# Substitutions in an antibody Fv directed at a universal stress protein

The target is a nucleotide-binding universal stress protein of the UspA family, from Actinomycetota. Its site combines a helix rich in charged residues with neighbouring loops and part of a strand.

Target sequence: MNEQEHPGPIVVGIDGSVRSVEALRWAADMARLTGAEVHAVTAWEVPVTIMLVPSYTEADYAREARAVLDRAVAEVQESAADVKIEKHLVQQRPALVLGERAENAQMLVLGSHGRGDLPGMHLGSTASYCVHHAPCPVVVVRGRPA

Starting Fv: VH: EVKLEESGGGLVQPGGSMKLSCAASGFPFSDASMDWVRQSPEKGLEWVAEISSKMFNNAIHYAESVKGRFTVSRDDSKSSVYLQMNSLRAEDTGIYYCSGAKFYYWGQGTLVTVSA VL: QVVLTQSPGIMSASPGEKVTITCSASSSVSEMYWFQQKPGTSPKLWIYSTSKLASGVPARFRGSGSGTSYSLTISRMEAEDAATYYCQQDESEEITFGGGTKLEIK

Backbone model:
């Protein structure tokens, strides 16, 4: 066996969307099959425009990001108690964080934005960047028809 | 000048439904979280619901006391936030405030009375 | 959830008197927020991030504390300071407010 036989974690981007929670659920199912850990990653930064509101600070965005991550993991962990899901909160642009984590990841799992079943589906900017640049396999989880 | 203006309050019977609206202006609405807070003489200020900024894809969080009965939503193109209230109870009576940017901005409130 | 207990519930102070309002958290939080409310008006953010005064708040106000113990202090009471003051935290799963302290002028 070589070091490739012990792959890194399955990295999942969590951004508060329903699609990202679906992506986390998919990743947990895959991790169960492979014995991998799941790294659930929420990246955030303070928009320049809101920095003009004196009381709306980095700490407020950090708490918002934490809440998003905690809820997504809690929802998925209910049906995936046997899967180790590590939570990672990082103050940085999502594409940069996911790109860095992809260096040692078995795969990167992301949700698509909005148009799952339509021909010519458009990816969100983070997913599009990762599909073109990530140094590992990328899985884009699309919604099913209602 | 920042303005938040709530509307849609009034008298409703227990078990009834009501939808509140809040129109906002004067700040970067889509970059800010928006909250509903209610106030009654007996419970004081009580947080009800939050809908996050666009960065977090408008993720939603509810107080346990309203979960399953209330639905918060926002429309960034109209700079508006909404609160759909179903299965209303007497204890839901109060002044409902729309608050923005982590409670930095507040509307004047709209009174909701749940009474038989 | 984090329960915030304010003390006292009601108090009176004479002009020029030092006022201290306390807020106790049932578990540790890293920051506390304070709101002022006058009758017939909405709450106003008064102190944020424990000790920073919101825009337009007089310098006689001070916020302090850490962990489970926080306070709002007025160095010299003025008639315009008569109001109800609420503490608030948003670090837990539910955002919570204290029960309020009604401050009256004598």

All structures and changes in binding described here come from computation, not experiment. Binder residues are labelled VH or VL and numbered sequentially along each chain. Residues without a chain label belong to the target.

## 1. VH Pro28 to Glu and VL Tyr33 to Phe

Together, these substitutions are predicted to diminish binding relative to the starting Fv, the first parent sequence. VH Pro28 rests against Thr49 and Ile50, whereas glutamate reaches only Thr49. VL Phe33 lacks the hydroxyl that hydrogen-bonded to Arg63 and merely grazes Ser55. Either loss could contribute.

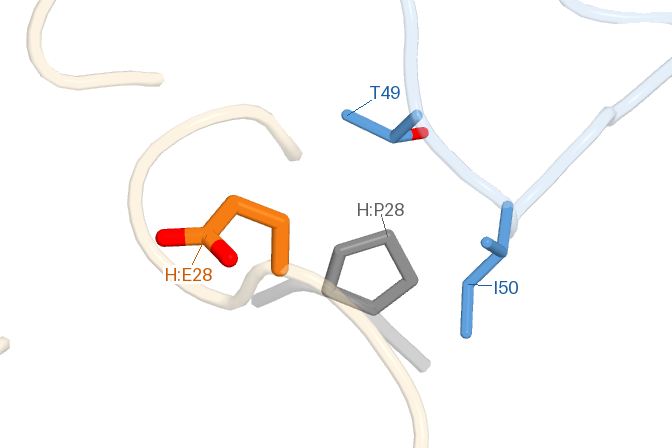
VH Pro28 to Glu beside Thr49 and Ile50, with the old side chain gray, the new one orange and target residues blue. Dashes in these pictures mark polar contacts in a single prediction; the text goes by what most predictions agree on, which may be fewer bonds.

## 2. VH Asn57 to Lys

This candidate is a poorer predicted binder. The asparagine hydrogen-bonds to the side chain and backbone of Asp15 and touches Ser17. Lysine might seem a natural partner for aspartate, but the candidate cannot be placed reliably on the target, so its contacts are unknown.

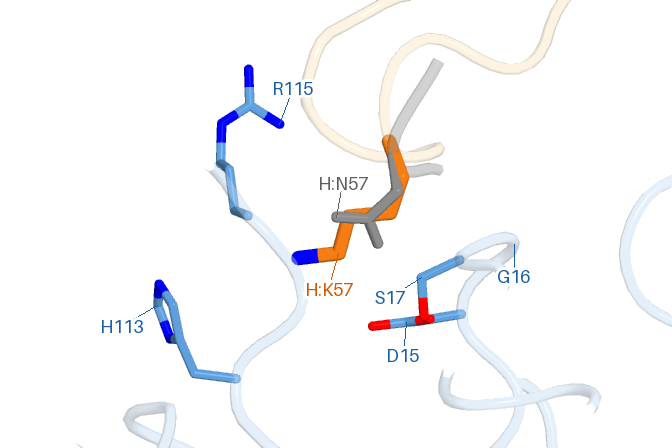
VH Asn57 to Lys, with Asp15, Gly16, Ser17 and Arg115.

## 3. VH Ala101 to Val

The predicted effect is negative. In the parent sequence, this CDR-H3 alanine lies against Tyr56. A branched side chain may crowd that spot, although the modelled complex is too uncertain to show it.

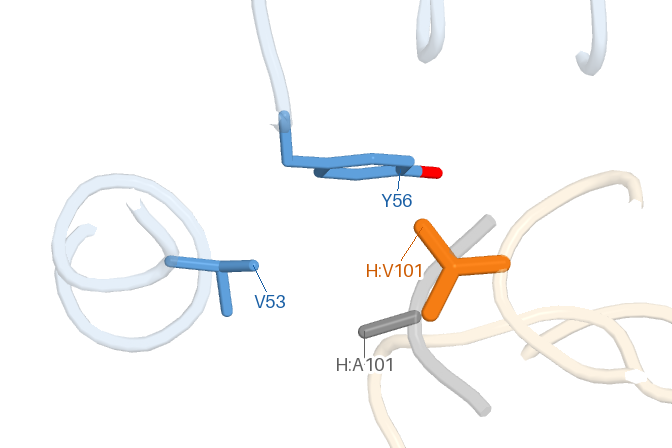
VH Ala101 to Val, with Val53 and Tyr56.

## 4. VL Tyr48 to Arg

This framework substitution is predicted to boost binding and enters the parent sequence. Tyrosine lay against Ser55, while arginine only brushes Thr57, and VH contacts with Ile50 and Tyr61 are lost. The contacts do not explain the gain, though a positive charge may suit the surface around Asp60.

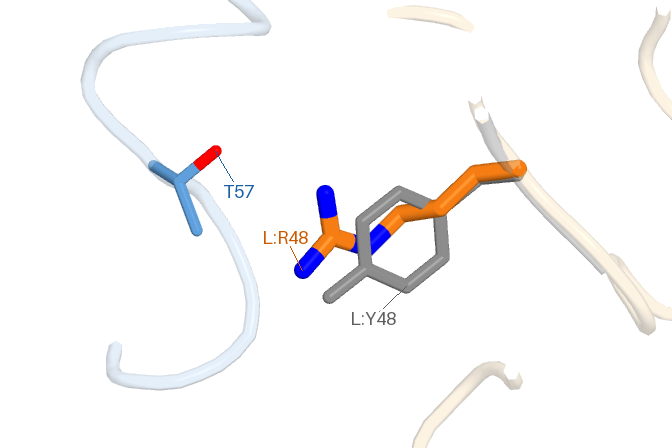
VL Tyr48 to Arg near Thr57, with the old binder superimposed on the new pose.

## 5. VH Ala59 to Met

Methionine here makes a poorer predicted binder. It exchanges alanine's contact with Gly16 for contacts with the helix at Ala67, Val68 and Arg71. Meanwhile, VH Asn57 loses hydrogen bonds to Asp15 and the Arg115 backbone, and VH Ser52 leaves Glu64. The longer side chain may gain its reach at the expense of the rest of CDR-H2.

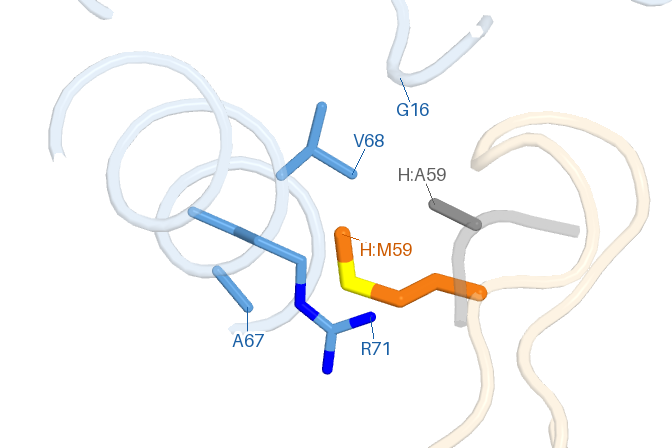
VH Ala59 to Met, with Gly16, Ala67, Val68 and Arg71.

## 6. VH Glu50 to Trp and VH Tyr104 to Asn

The pair has a positive predicted effect, and both substitutions are carried forward. VH position 50 gives up a salt bridge with Arg71 and lays an indole ring against Glu64. VH position 104 keeps its Ser55 contact with a smaller side chain, and VH Phe56 now reaches Thr42. Broader packing on the helix may outweigh the lost charge pair, but neither substitution can be credited alone.

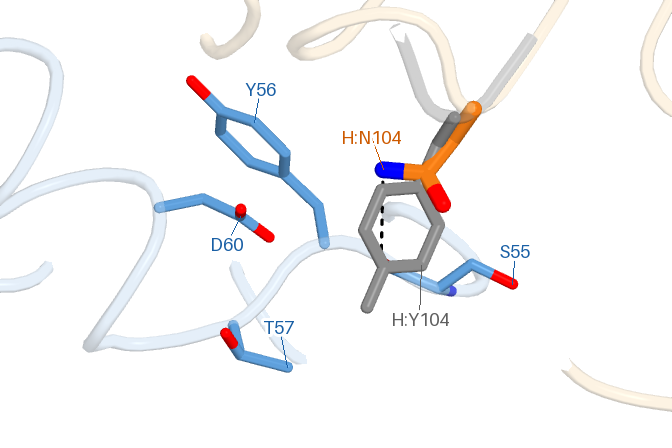
VH Tyr104 to Asn, with Ser55, Tyr56, Thr57 and Asp60.

## 7. VH Asn57 to Lys in the updated parent sequence

This time the predicted effect is neutral, and the substitution is not kept. Lysine touches Asp15 and Ser17 but forfeits asparagine's hydrogen bonds to Asp15 and the Arg115 backbone. Attraction to Asp15 may compensate. The contrast with candidate 2 suggests that a substitution's effect depends on the rest of the binder.

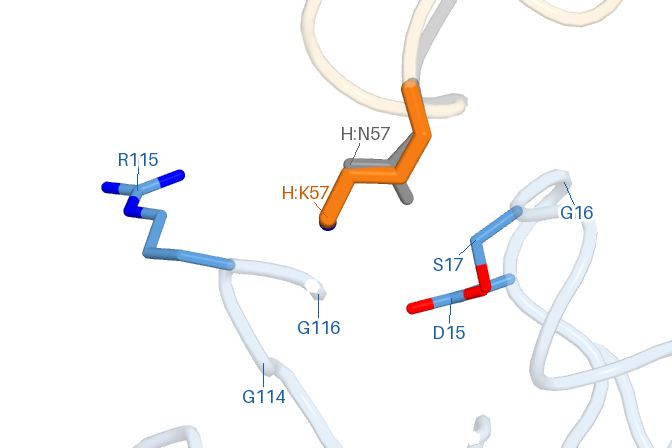
VH Asn57 to Lys, with Asp15, Ser17, Gly114 and Arg115.

## 8. VH Phe56 to Ile and VL Arg48 to Asp

This candidate is a far poorer predicted binder. In the parent sequence, VH Phe56 sits among Thr42, Trp44, Glu64, Ala65 and Val68, while VL Arg48 skims Ser55, Thr57 and Asp60. Isoleucine may fill the ring's space badly, and aspartate may repel Asp60. Both ideas are tentative, since the substitutions come together and yield no dependable model of the complex.

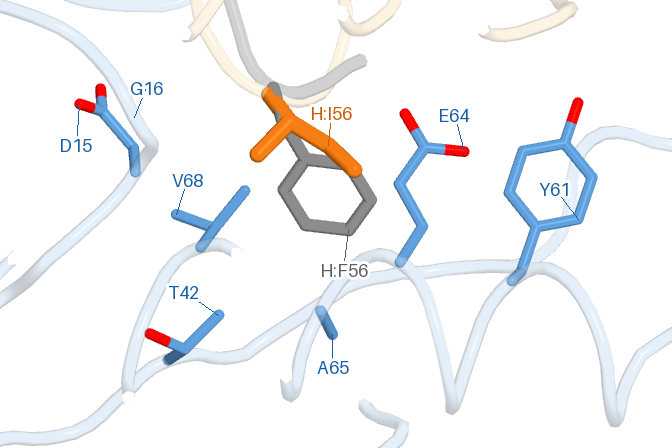
VH Phe56 to Ile, overlaid on the parent's pose, with Thr42, Tyr61, Glu64, Ala65 and Val68.

## 9. VH Asn57 to Met

The substitution is predicted to diminish binding. Methionine touches Asp15, Gly16, Ser17 and Arg115 but makes none of asparagine's hydrogen bonds. Unlike lysine, it offers no charge in exchange, which may explain why it suits these polar surroundings less well in the same parent sequence.

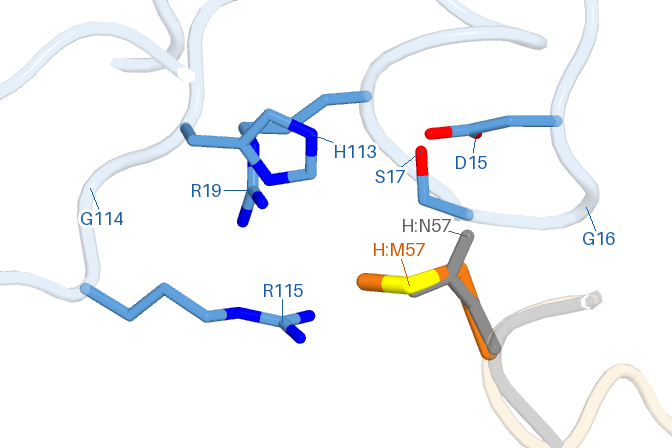
VH Asn57 to Met, with Asp15, Gly16, Ser17 and Arg115.

## 10. VH Asp31 to Tyr

Predicted binding is essentially unchanged, so aspartate stays. Tyrosine replaces the hydrogen bond to Thr49 with packing against Pro47 and Thr49, and the backbone hydrogen bond to Tyr61 persists. The exchange appears roughly even.

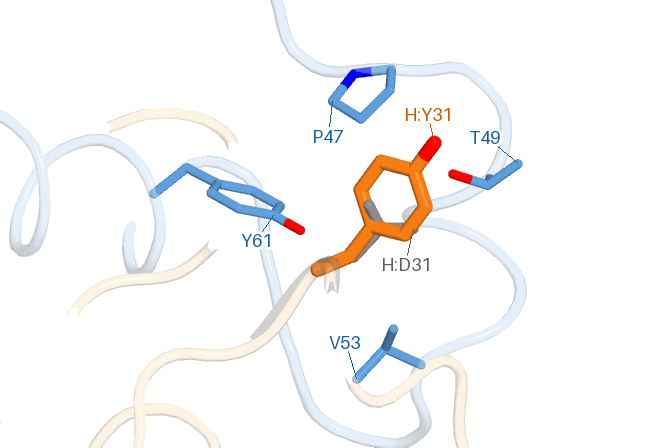
VH Asp31 to Tyr, with Pro47, Thr49, Val53 and Tyr61.

## 11. VH Asn104 to Ala

The candidate is a comparable predicted binder and is not adopted. Asparagine lies against Ser55, which alanine scarcely reaches. That side-chain contact therefore seems to contribute little in this parent sequence.

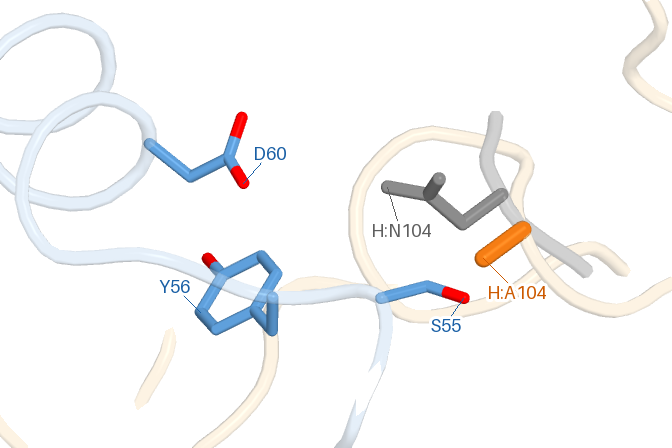
VH Asn104 to Ala, with Ser55, Tyr56 and Asp60.

## 12. VL Ser49 to Leu

Leucine gives a better predicted binder, which becomes the parent sequence. Serine had no consistent partner, whereas leucine meets Ala59, Asp60 and Arg63 on the helix. Even charged residues offer hydrocarbon surface, and covering it plausibly helps. Elsewhere, VH Ser53 gains a hydrogen bond to Tyr61 and VH Pro28 regains Ile50, although some CDR-H2 packing is lost.

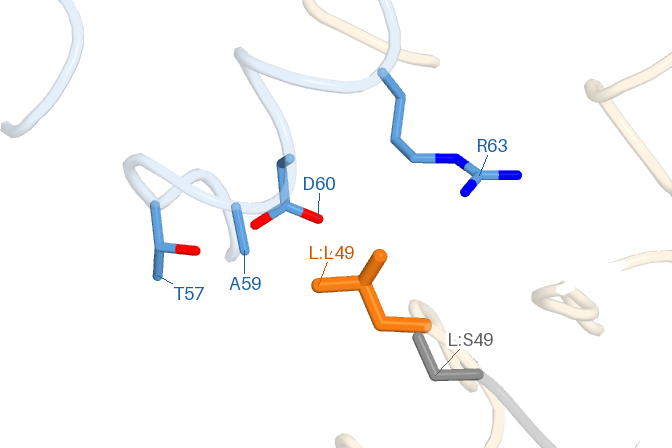
VL Ser49 to Leu, with Thr57, Ala59, Asp60 and Arg63.

## 13. VH Phe56 to Trp and VL Leu49 to Asn

The predicted effect is strongly negative. Tryptophan adds Asp15 and Thr42 but loses Tyr61, while asparagine retains only a faint touch on Asp60. VH Ser53 also loses its bond to Tyr61, and VH Met55 leaves Trp44. The larger ring may displace CDR-H2, and the polar amide may forfeit leucine's benefit, but their shares cannot be separated.

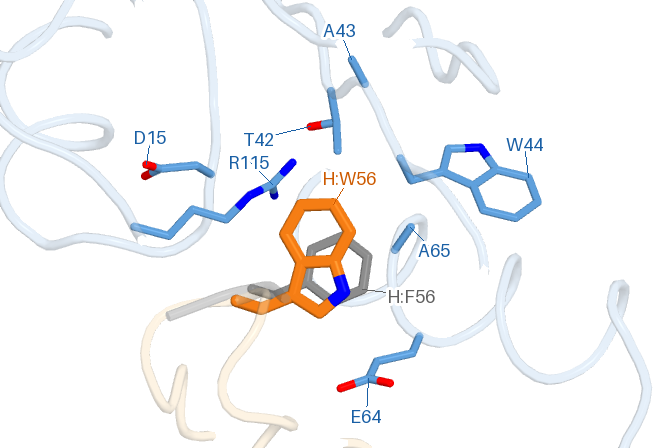
VH Phe56 to Trp, with Asp15, Thr42, Trp44, Glu64 and Ala65.

## 14. VL Leu49 to Ile

This substitution is predicted to diminish binding sharply, so leucine stays. Isoleucine keeps no lasting contact with the target. VH Pro28 and VH Asp31 also lose Ile50, and VH Ser53 loses its bond to Tyr61, although VL Glu31 gains a salt bridge with Arg63. Since leucine and isoleucine are isomers, shape is the likely cause: branching next to the backbone may prevent the same fit against the helix.

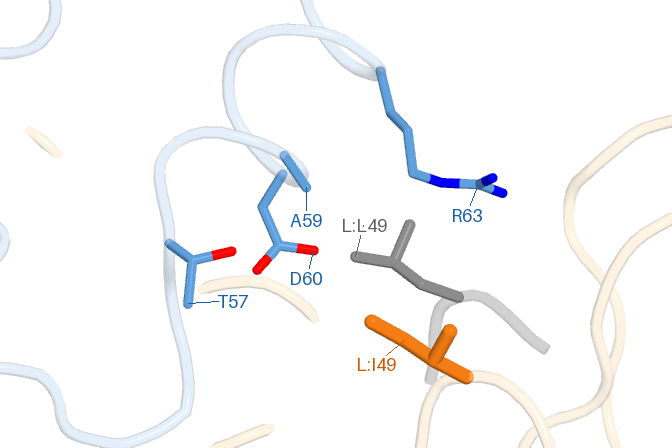
VL Leu49 to Ile, with Thr57, Ala59, Asp60 and Arg63.

## The resulting design and what the predictions favor

Candidate 12 is the best overall, a far better predicted binder than the starting Fv, with a confidently modelled interface. It carries VH Glu50 to Trp, VH Tyr104 to Asn, VL Tyr48 to Arg and VL Ser49 to Leu.

Final Fv: VH: EVKLEESGGGLVQPGGSMKLSCAASGFPFSDASMDWVRQSPEKGLEWVAWISSKMFNNAIHYAESVKGRFTVSRDDSKSSVYLQMNSLRAEDTGIYYCSGAKFNYWGQGTLVTVSA VL: QVVLTQSPGIMSASPGEKVTITCSASSSVSEMYWFQQKPGTSPKLWIRLTSKLASGVPARFRGSGSGTSYSLTISRMEAEDAATYYCQQDESEEITFGGGTKLEIK

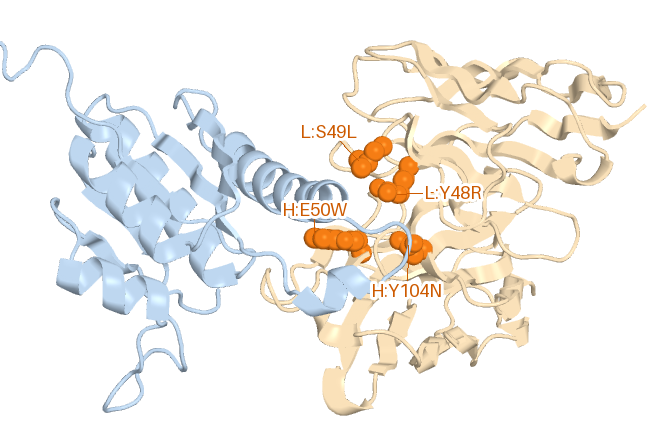
The final complex, with the target pale blue, the binder pale orange and side chains that differ from the start as orange spheres.

The predictions favor well-fitted nonpolar side chains along the helix spanning Ala59 to Val68. Leucine at VL position 49 has the clearest support. VH Trp50 and VH Phe56 cover Glu64 and Val68, with the latter also reaching Trp44, though both positions were varied only in paired substitutions.

Complementary polar groups surround this packing. In the final model, VL Arg48 forms a salt bridge with Asp60, VL Asp90 and VL Glu91 pair with Arg63, and VH Asn57 hydrogen-bonds to Asp15. VH positions 31 and 104 appear more tolerant, accepting tyrosine and alanine respectively.

The predictions disfavor enlarging the alanines at VH positions 59 and 101, placing nonpolar methionine at VH position 57, and treating isoleucine as interchangeable with leucine at VL position 49.